The target was 7,8-dihydroneopterin aldolase from Bacteroidales.

Target sequence: MLIFTDKLTGMKGKIELQGMKFHAYHGVLPQETRVGGEFVVNLSFSMSHLRSLQTDNLADTISYAEVYELVKTEMEVPSQLLEHVAGRISAALKTHFPELSGLRLKISKKSPPLGGEVESASVILEDE

Starting minibinder sequence: SRLRRNLEILQEIFAEAEGNAEWQVYSVYFMLDKVLDAGDYSPDILRIVRTYFNRLSPEHQEILLRRLARRQ

All structures and outcomes described here were computed, and none reflects a measured affinity.

Design 1 applied R66S/R71K to the starting binder, and predicted binding was much weaker. Both arginines lay in helix 4, where R66 had only grazed target E117 and R71 target S111. The edited binder could not be placed on the target with confidence, a result that such light contacts did not explain. The starting binder remained the template, meaning the best design so far and the one to which new edits were applied.

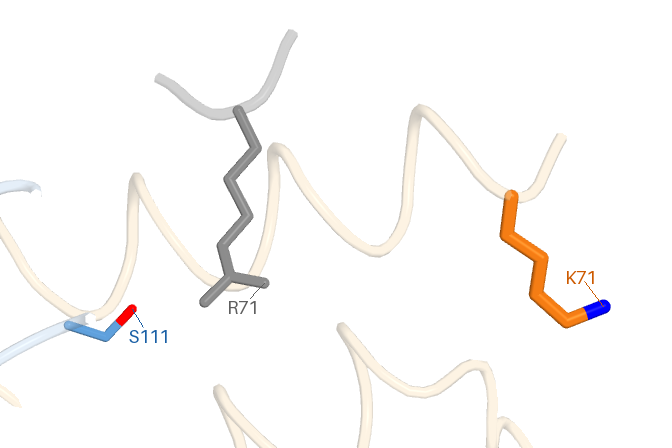
Binder edit R71K near target S111, overlaid on the template's pose, with the old side chain in gray, the new one in orange and the target in blue. Throughout, dashed lines are the polar contacts of just the one model drawn; the discussion ignores those that don't recur across predictions.

Design 2, Y26D/R70Y, had far lower predicted affinity. Binder Y26 in helix 2 had rested against target L29 and P113, while R70 in helix 4 had formed a salt bridge with target E117. No reliable complex emerged. A carboxylate is a poor partner for leucine and proline, and tyrosine cannot supply a positive charge, so either edit could have contributed.

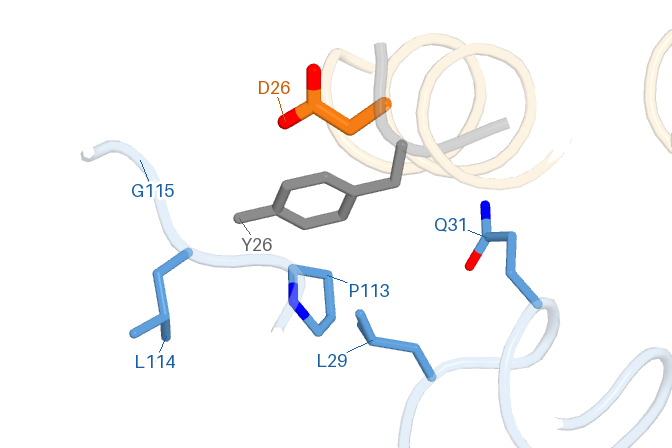
Binder edit Y26D, overlaid on the template's pose, with target L29, Q31, P113, L114 and G115.

With E12W/K34Y, design 3 was predicted to bind much more weakly. Binder E12 in helix 1 had paired with the charge of target R34. Binder K34 in helix 2 had lain against target V35 and hydrogen-bonded to the backbone of G36. The new binding geometry was uncertain, leaving both the lost polar interactions and the added aromatic bulk as possible causes.

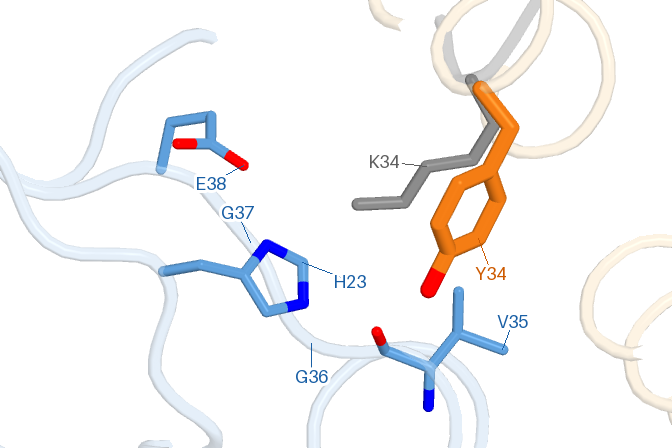
Binder edit K34Y, overlaid on the template's pose, with target H23, V35, G36, G37 and E38.

Design 4 carried Y29L/L68V, and predicted binding was stronger. Binder Y29 in helix 2 had brushed target S111 and P112, and the leucine kept these light contacts while also reaching P113. Position 68 in helix 4 made no consistent target contact before or after. Elsewhere, binder Y26 gained packing against target L114 and binder R67 against target E117, while binder F30 lost its packing with target P113. The smaller side chains may have let helices 2 and 4 settle differently against this target loop, although neither edit was tested alone. This design became the template.

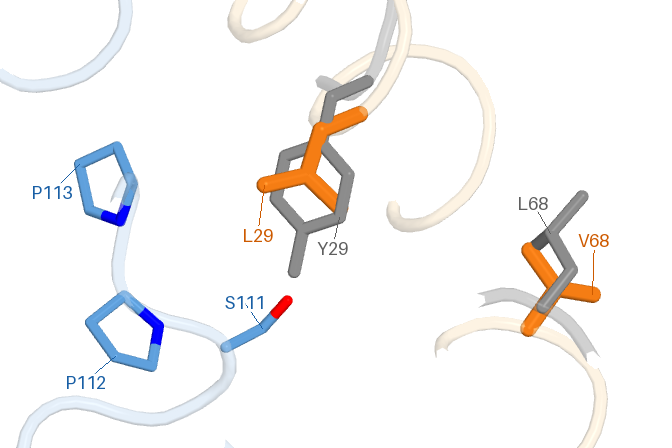
Binder edits Y29L/L68V with target S111, P112 and P113.

In design 5, E16L/R67V lowered predicted affinity sharply. Binder E16 in helix 1 had formed a salt bridge with target R34. Binder R67 in helix 4 had lain along target E117 and hydrogen-bonded to S111 and to the backbone of P112, L114, G116 and V118. Neither replacement kept a persistent target contact. Arginine suits such a loop because its long side chain can donate hydrogen bonds to several backbone carbonyls at once. Valine has neither the reach nor the donors, which probably accounted for some of the decline.

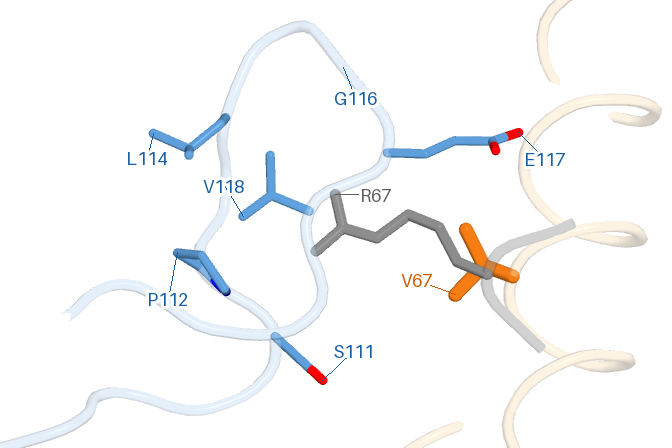
Binder edit R67V with target S111, P112, L114, G116, E117 and V118.

Design 6 introduced K34N/R70H and had higher predicted affinity. Binder N34 only skimmed target V35, giving up the lysine's packing there and its hydrogen bond to the G36 backbone. Binder H70 made no lasting target contact, whereas the arginine had formed salt bridges with target E117 and E119. The one gain was packing of binder F30 against target V35. A shorter residue at position 34 may have made room for that ring, but the contacts explained the improvement only in part. Both edits were carried forward in the new template.

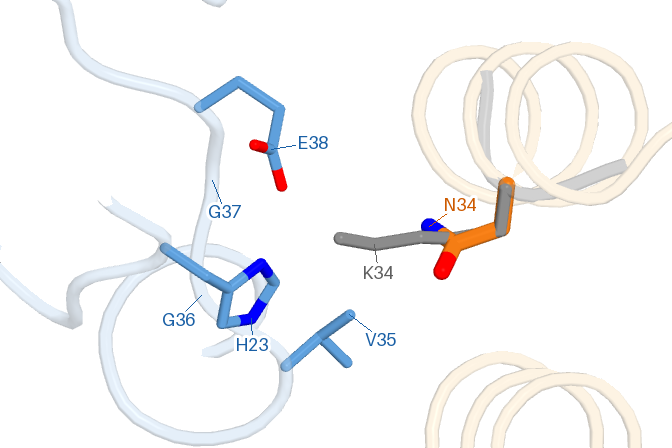
Binder edit K34N with target H23, V35, G36, G37 and E38.

For design 7, L29N/R67Y, predicted binding was far weaker. Binder L29 had sat at the edge of target S111, P112 and P113, and binder R67 had hydrogen-bonded to the backbone of target P112, L114 and G116. The variant had no well-defined position on the target. A rigid tyrosine with a single hydroxyl was unlikely to reproduce the arginine's network, and asparagine also removed nonpolar surface beside the prolines.

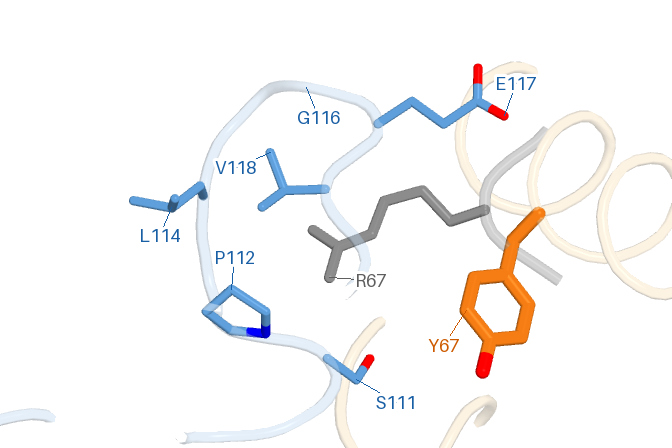
Binder edit R67Y, overlaid on the template's pose, with target S111, P112, L114, G116, E117 and V118.

Design 8 combined S27M/F30Y in helix 2, and predicted affinity was much lower. Binder S27 had hydrogen-bonded to target Q31, and binder F30 had nestled against target Q31, E32 and V35. The modelled complex was too uncertain to assign new contacts. Methionine removed the serine hydroxyl, and both edits added bulk around target Q31, so a lost hydrogen bond and crowding were each plausible.

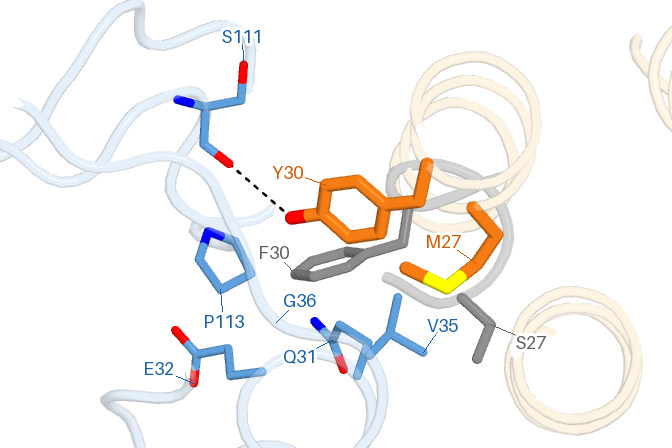
Binder edits S27M/F30Y with target Q31, E32, V35, G36, S111 and P113.

The edits in design 9 were W23L/I63V, which strengthened predicted binding. Binder W23 in helix 2 had covered target L29 and P30. The leucine packed only against P30 but kept the backbone hydrogen bond to target Q31. Position 63 in helix 4 stayed in marginal contact with target G115. Away from the edits, binder R2 gained packing and a hydrogen bond with target H23, and binder Y26 lost packing with target Q31. A large ring thus appeared unnecessary at position 23, though the source of the gain was unclear. This design replaced the template.

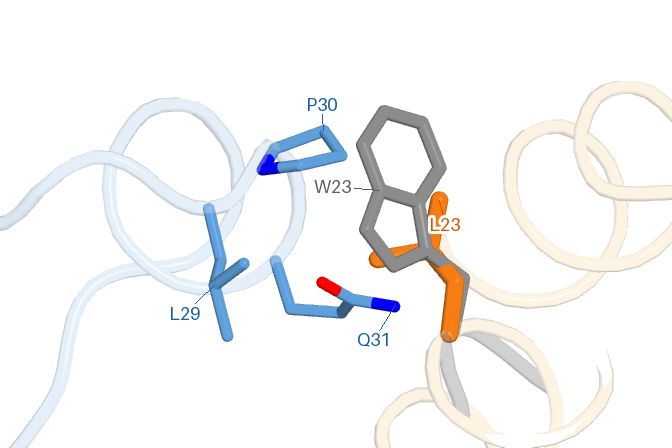
Binder edit W23L with target L29, P30 and Q31.

Design 10, with R2T/E16Q in helix 1, left predicted affinity essentially unchanged. Binder T2 lost the arginine's contacts with target H23, and binder Q16 kept only a glancing contact with target R34 in place of a salt bridge. Binder I13 also stopped packing against R34, while binder R66 gained a salt bridge with target E117. Either the lost interactions contributed little or the new one offset them. By inference, the decline in design 5 owed more to the loss of R67 than of E16. The template was retained.

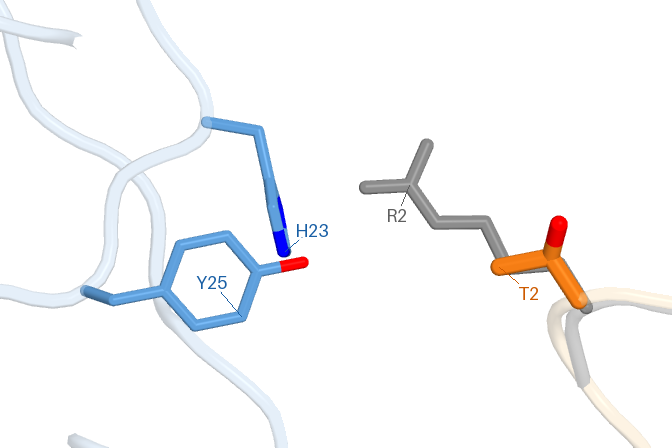
Binder edit R2T with target H23 and Y25.

In design 11, I13Q/L23F made predicted binding much weaker. Binder I13 in helix 1 had fitted against target P30, Q31 and R34, whereas glutamine packed against P30 alone. Binder F23 shifted its packing from target P30 to target L29 and kept the backbone hydrogen bond to Q31. The salt bridge from binder E16 to target R34 disappeared, and one formed from binder R66 to target E117. Branched aliphatic residues probably matched the proline ring and the neighboring side-chain stems better than an amide and an aromatic ring did.

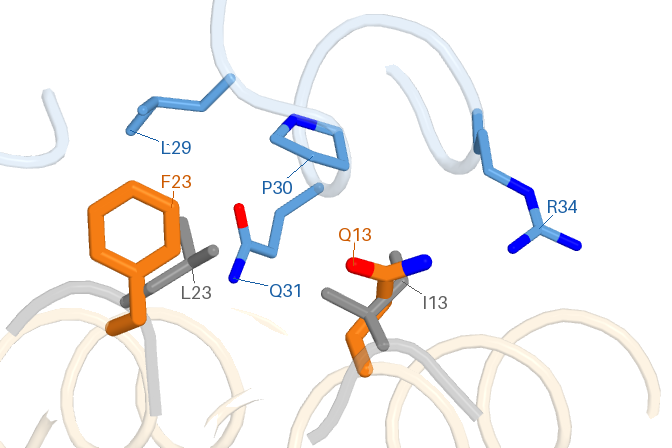
Binder edits I13Q/L23F with target L29, P30, Q31 and R34.

Design 12 contained L29N/V63M and showed a large drop in predicted affinity. Binder N29 lost the leucine's light contacts with target S111, P112 and P113, while binder M63 grazed target G116 as well as G115. Binder Y26 no longer packed against target L114, and binder R2 separated from target H23. The leucine may have mattered less for its own contacts than for positioning Y26, one helical turn away, although an effect of the longer methionine could not be excluded.

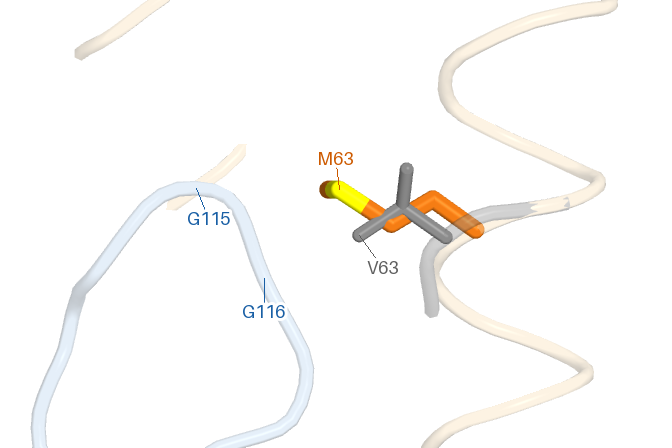
Binder edit V63M with target G115 and G116.

With F30L/R67K, design 13 was predicted to bind far more weakly. Binder L30 kept the packing with target Q31 but not with E32 or V35. Binder K67 hydrogen-bonded only to the backbone of target G116, whereas arginine had also engaged S111, P112, L114 and E117. Binder Y26 exchanged target L114 for Q31, and binder L23 gained target L29. Hydrophobicity and positive charge were both preserved, suggesting that the breadth of the phenyl ring, the forked donor group of arginine, or both were what counted.

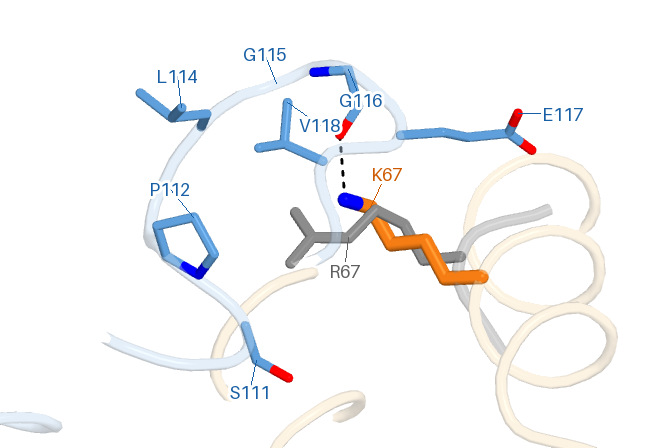
Binder edit R67K with target S111, P112 and L114 through V118.

Design 14 placed F30S/D33K in helix 2, and predicted affinity fell steeply. Binder S30 scarcely reached target Q31 and no longer covered E32 or V35. Binder D33 had hydrogen-bonded to target S111, which lysine merely brushed. Packing of binder R2 with target H23 and of binder Y26 with target L114 was also lost. Binder D37 no longer sat close to the like charge of target E38, but any relief was apparently outweighed by the missing packing and hydrogen bond.

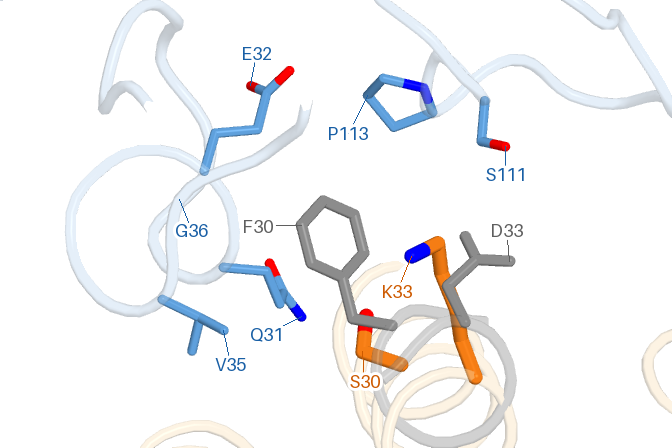
Binder edits F30S/D33K with target Q31, E32, V35, G36, S111 and P113.

For design 15, F30T/V63Q, predicted binding was much weaker. Binder T30 retained packing only with target V35, while binder Q63 formed a hydrogen bond to the backbone of target G115. Binder Y26 lost target L114 but gained Q31 and a hydrogen bond to the S111 backbone, and binder L23 gained target L29. These scattered additions seemed unable to replace a ring spanning target Q31, E32 and V35.

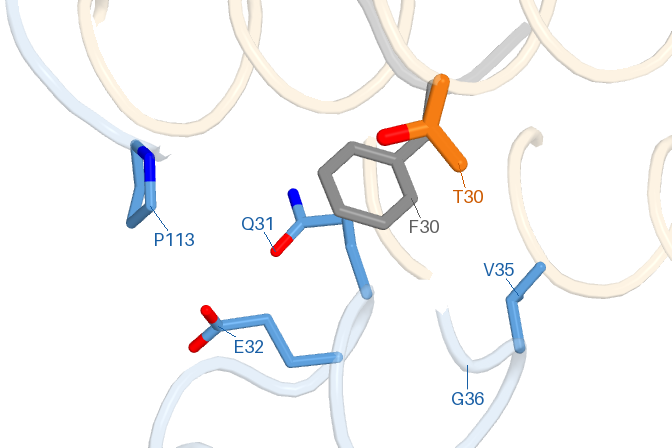
Binder edit F30T with target Q31, E32, V35, G36 and P113.

Design 16 paired F30Y/R66H and had far lower predicted affinity. Binder Y30 still lay against target Q31 and V35 but lost E32. Binder H66 hydrogen-bonded to target E117, which the arginine had only skimmed, and binder R2 lost its hydrogen bond to target H23. These changes were modest for so large an effect. Because design 8 shared F30Y, the added hydroxyl may have been poorly accommodated, although both designs carried a second edit.

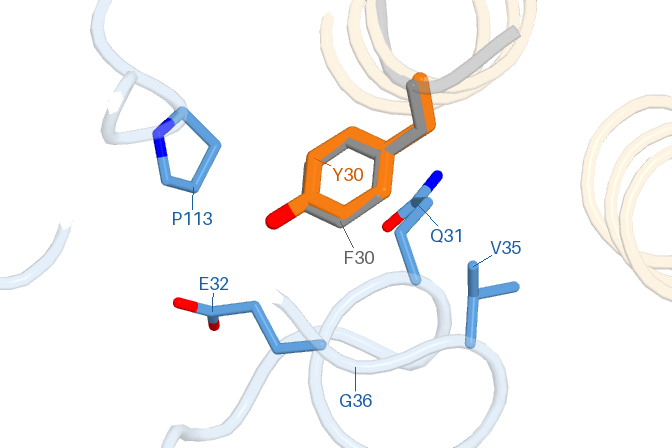
Binder edit F30Y with target Q31, E32, V35, G36 and P113.

In design 17, Y26L/L29M greatly weakened predicted binding. Binder L26 maintained packing with target L29 and P113 but not L114, and binder M29 packed against target P113. Binder F30 lost target V35, and binder D33 lost its hydrogen bond to target S111. Binder R67 traded a hydrogen bond to the target backbone at P112 for one at S111. Leucine was probably too short to bridge the surface that tyrosine had covered, and methionine may have shifted the neighboring contacts.

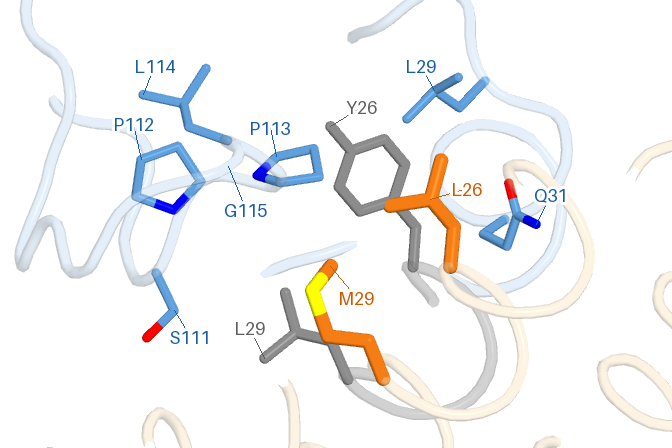
Binder edits Y26L/L29M with target L29, Q31 and S111 through G115.

Design 18, I13A/F30A, gave much lower predicted affinity. Binder I13 and F30 had approached the same target helix from helices 1 and 2, together covering P30, Q31, E32, R34 and V35. No dependable bound arrangement was found for the variant. Trimming both side chains to methyl groups presumably removed much of the nonpolar surface that enclosed this helix.

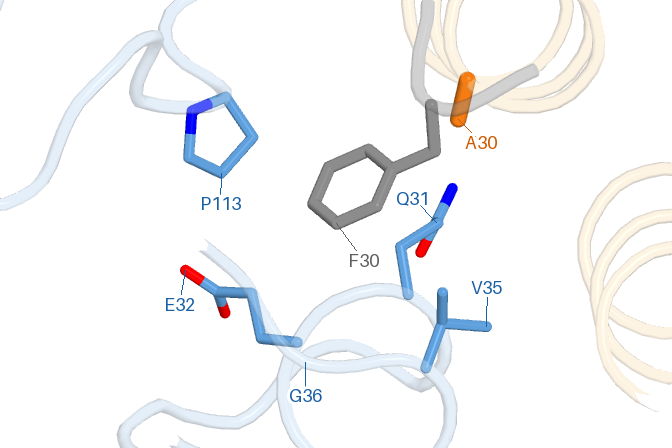
Binder edit F30A with target Q31, E32, V35, G36 and P113.

Design 19 carried I9P/F30D, and predicted binding was far weaker. Binder I9 in helix 1 had leaned against target R34 and V35, and binder F30 against target Q31, E32 and V35. The variant's placement on the target was unresolved. Proline lacks the backbone amide hydrogen used in helical bonding and may have distorted helix 1, while aspartate would have brought a negative charge close to acidic E32 and nonpolar V35.

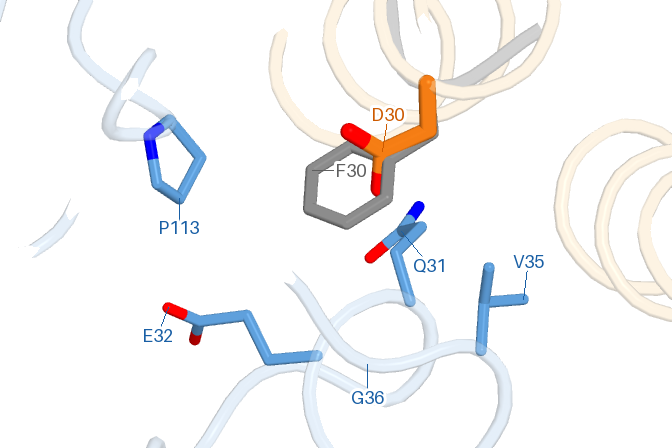
Binder edit F30D, overlaid on the template's pose, with target Q31, E32, V35, G36 and P113.

The best design overall was design 9, which differed from the starting binder by W23L/Y29L/K34N/I63V/L68V/R70H. Its predicted binding was much stronger than that of the start, and its interface was modelled with confidence.

Final sequence: SRLRRNLEILQEIFAEAEGNAELQVYSVLFMLDNVLDAGDYSPDILRIVRTYFNRLSPEHQEVLLRRVAHRQ

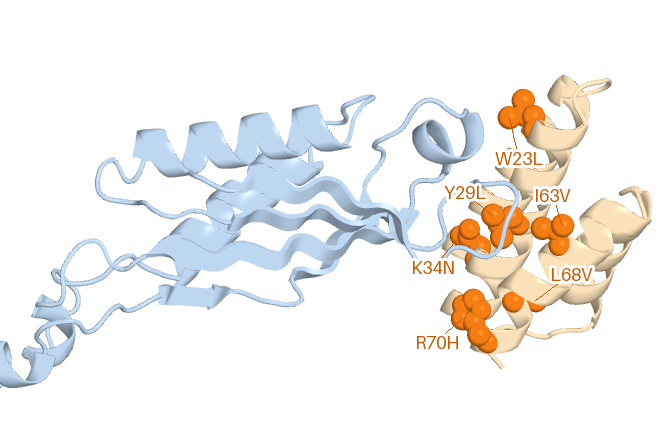
The whole final complex, with the target in pale blue, the binder in pale orange and the side chains that differ from the start as orange spheres.

Taken together, the predictions favored a binder that enclosed the target helix around P30 to V35 with nonpolar side chains and offered hydrogen bonds to the target loop from S111 to E117. Because edits always came in pairs, the preferences at single positions were inferences. The best supported were phenylalanine at binder position 30, against target Q31, E32 and V35, and arginine at position 67, against the loop backbone. Every design that replaced either had much lower predicted affinity, even with tyrosine or leucine at 30 or lysine at 67.

Around these anchors, the predictions favored binder Y26 bridging target L29, P113 and L114, a branched hydrophobic residue such as I13 beside target P30, and leucines at binder positions 23 and 29. Binder N6, I9 and L10 completed the packing around target V35. Binder E12, S27 and D33 supplied polar partners for target R34, Q31 and S111, respectively. The contacts of binder R2, E16, K34 and R70 appeared dispensable, since each could be surrendered in some design without weaker predicted binding. The predictions argued against small or polar residues at binder positions 13, 26 and 30, asparagine at 29 and proline within helix 1, and against trading central packing for extra hydrogen bonds or salt bridges elsewhere.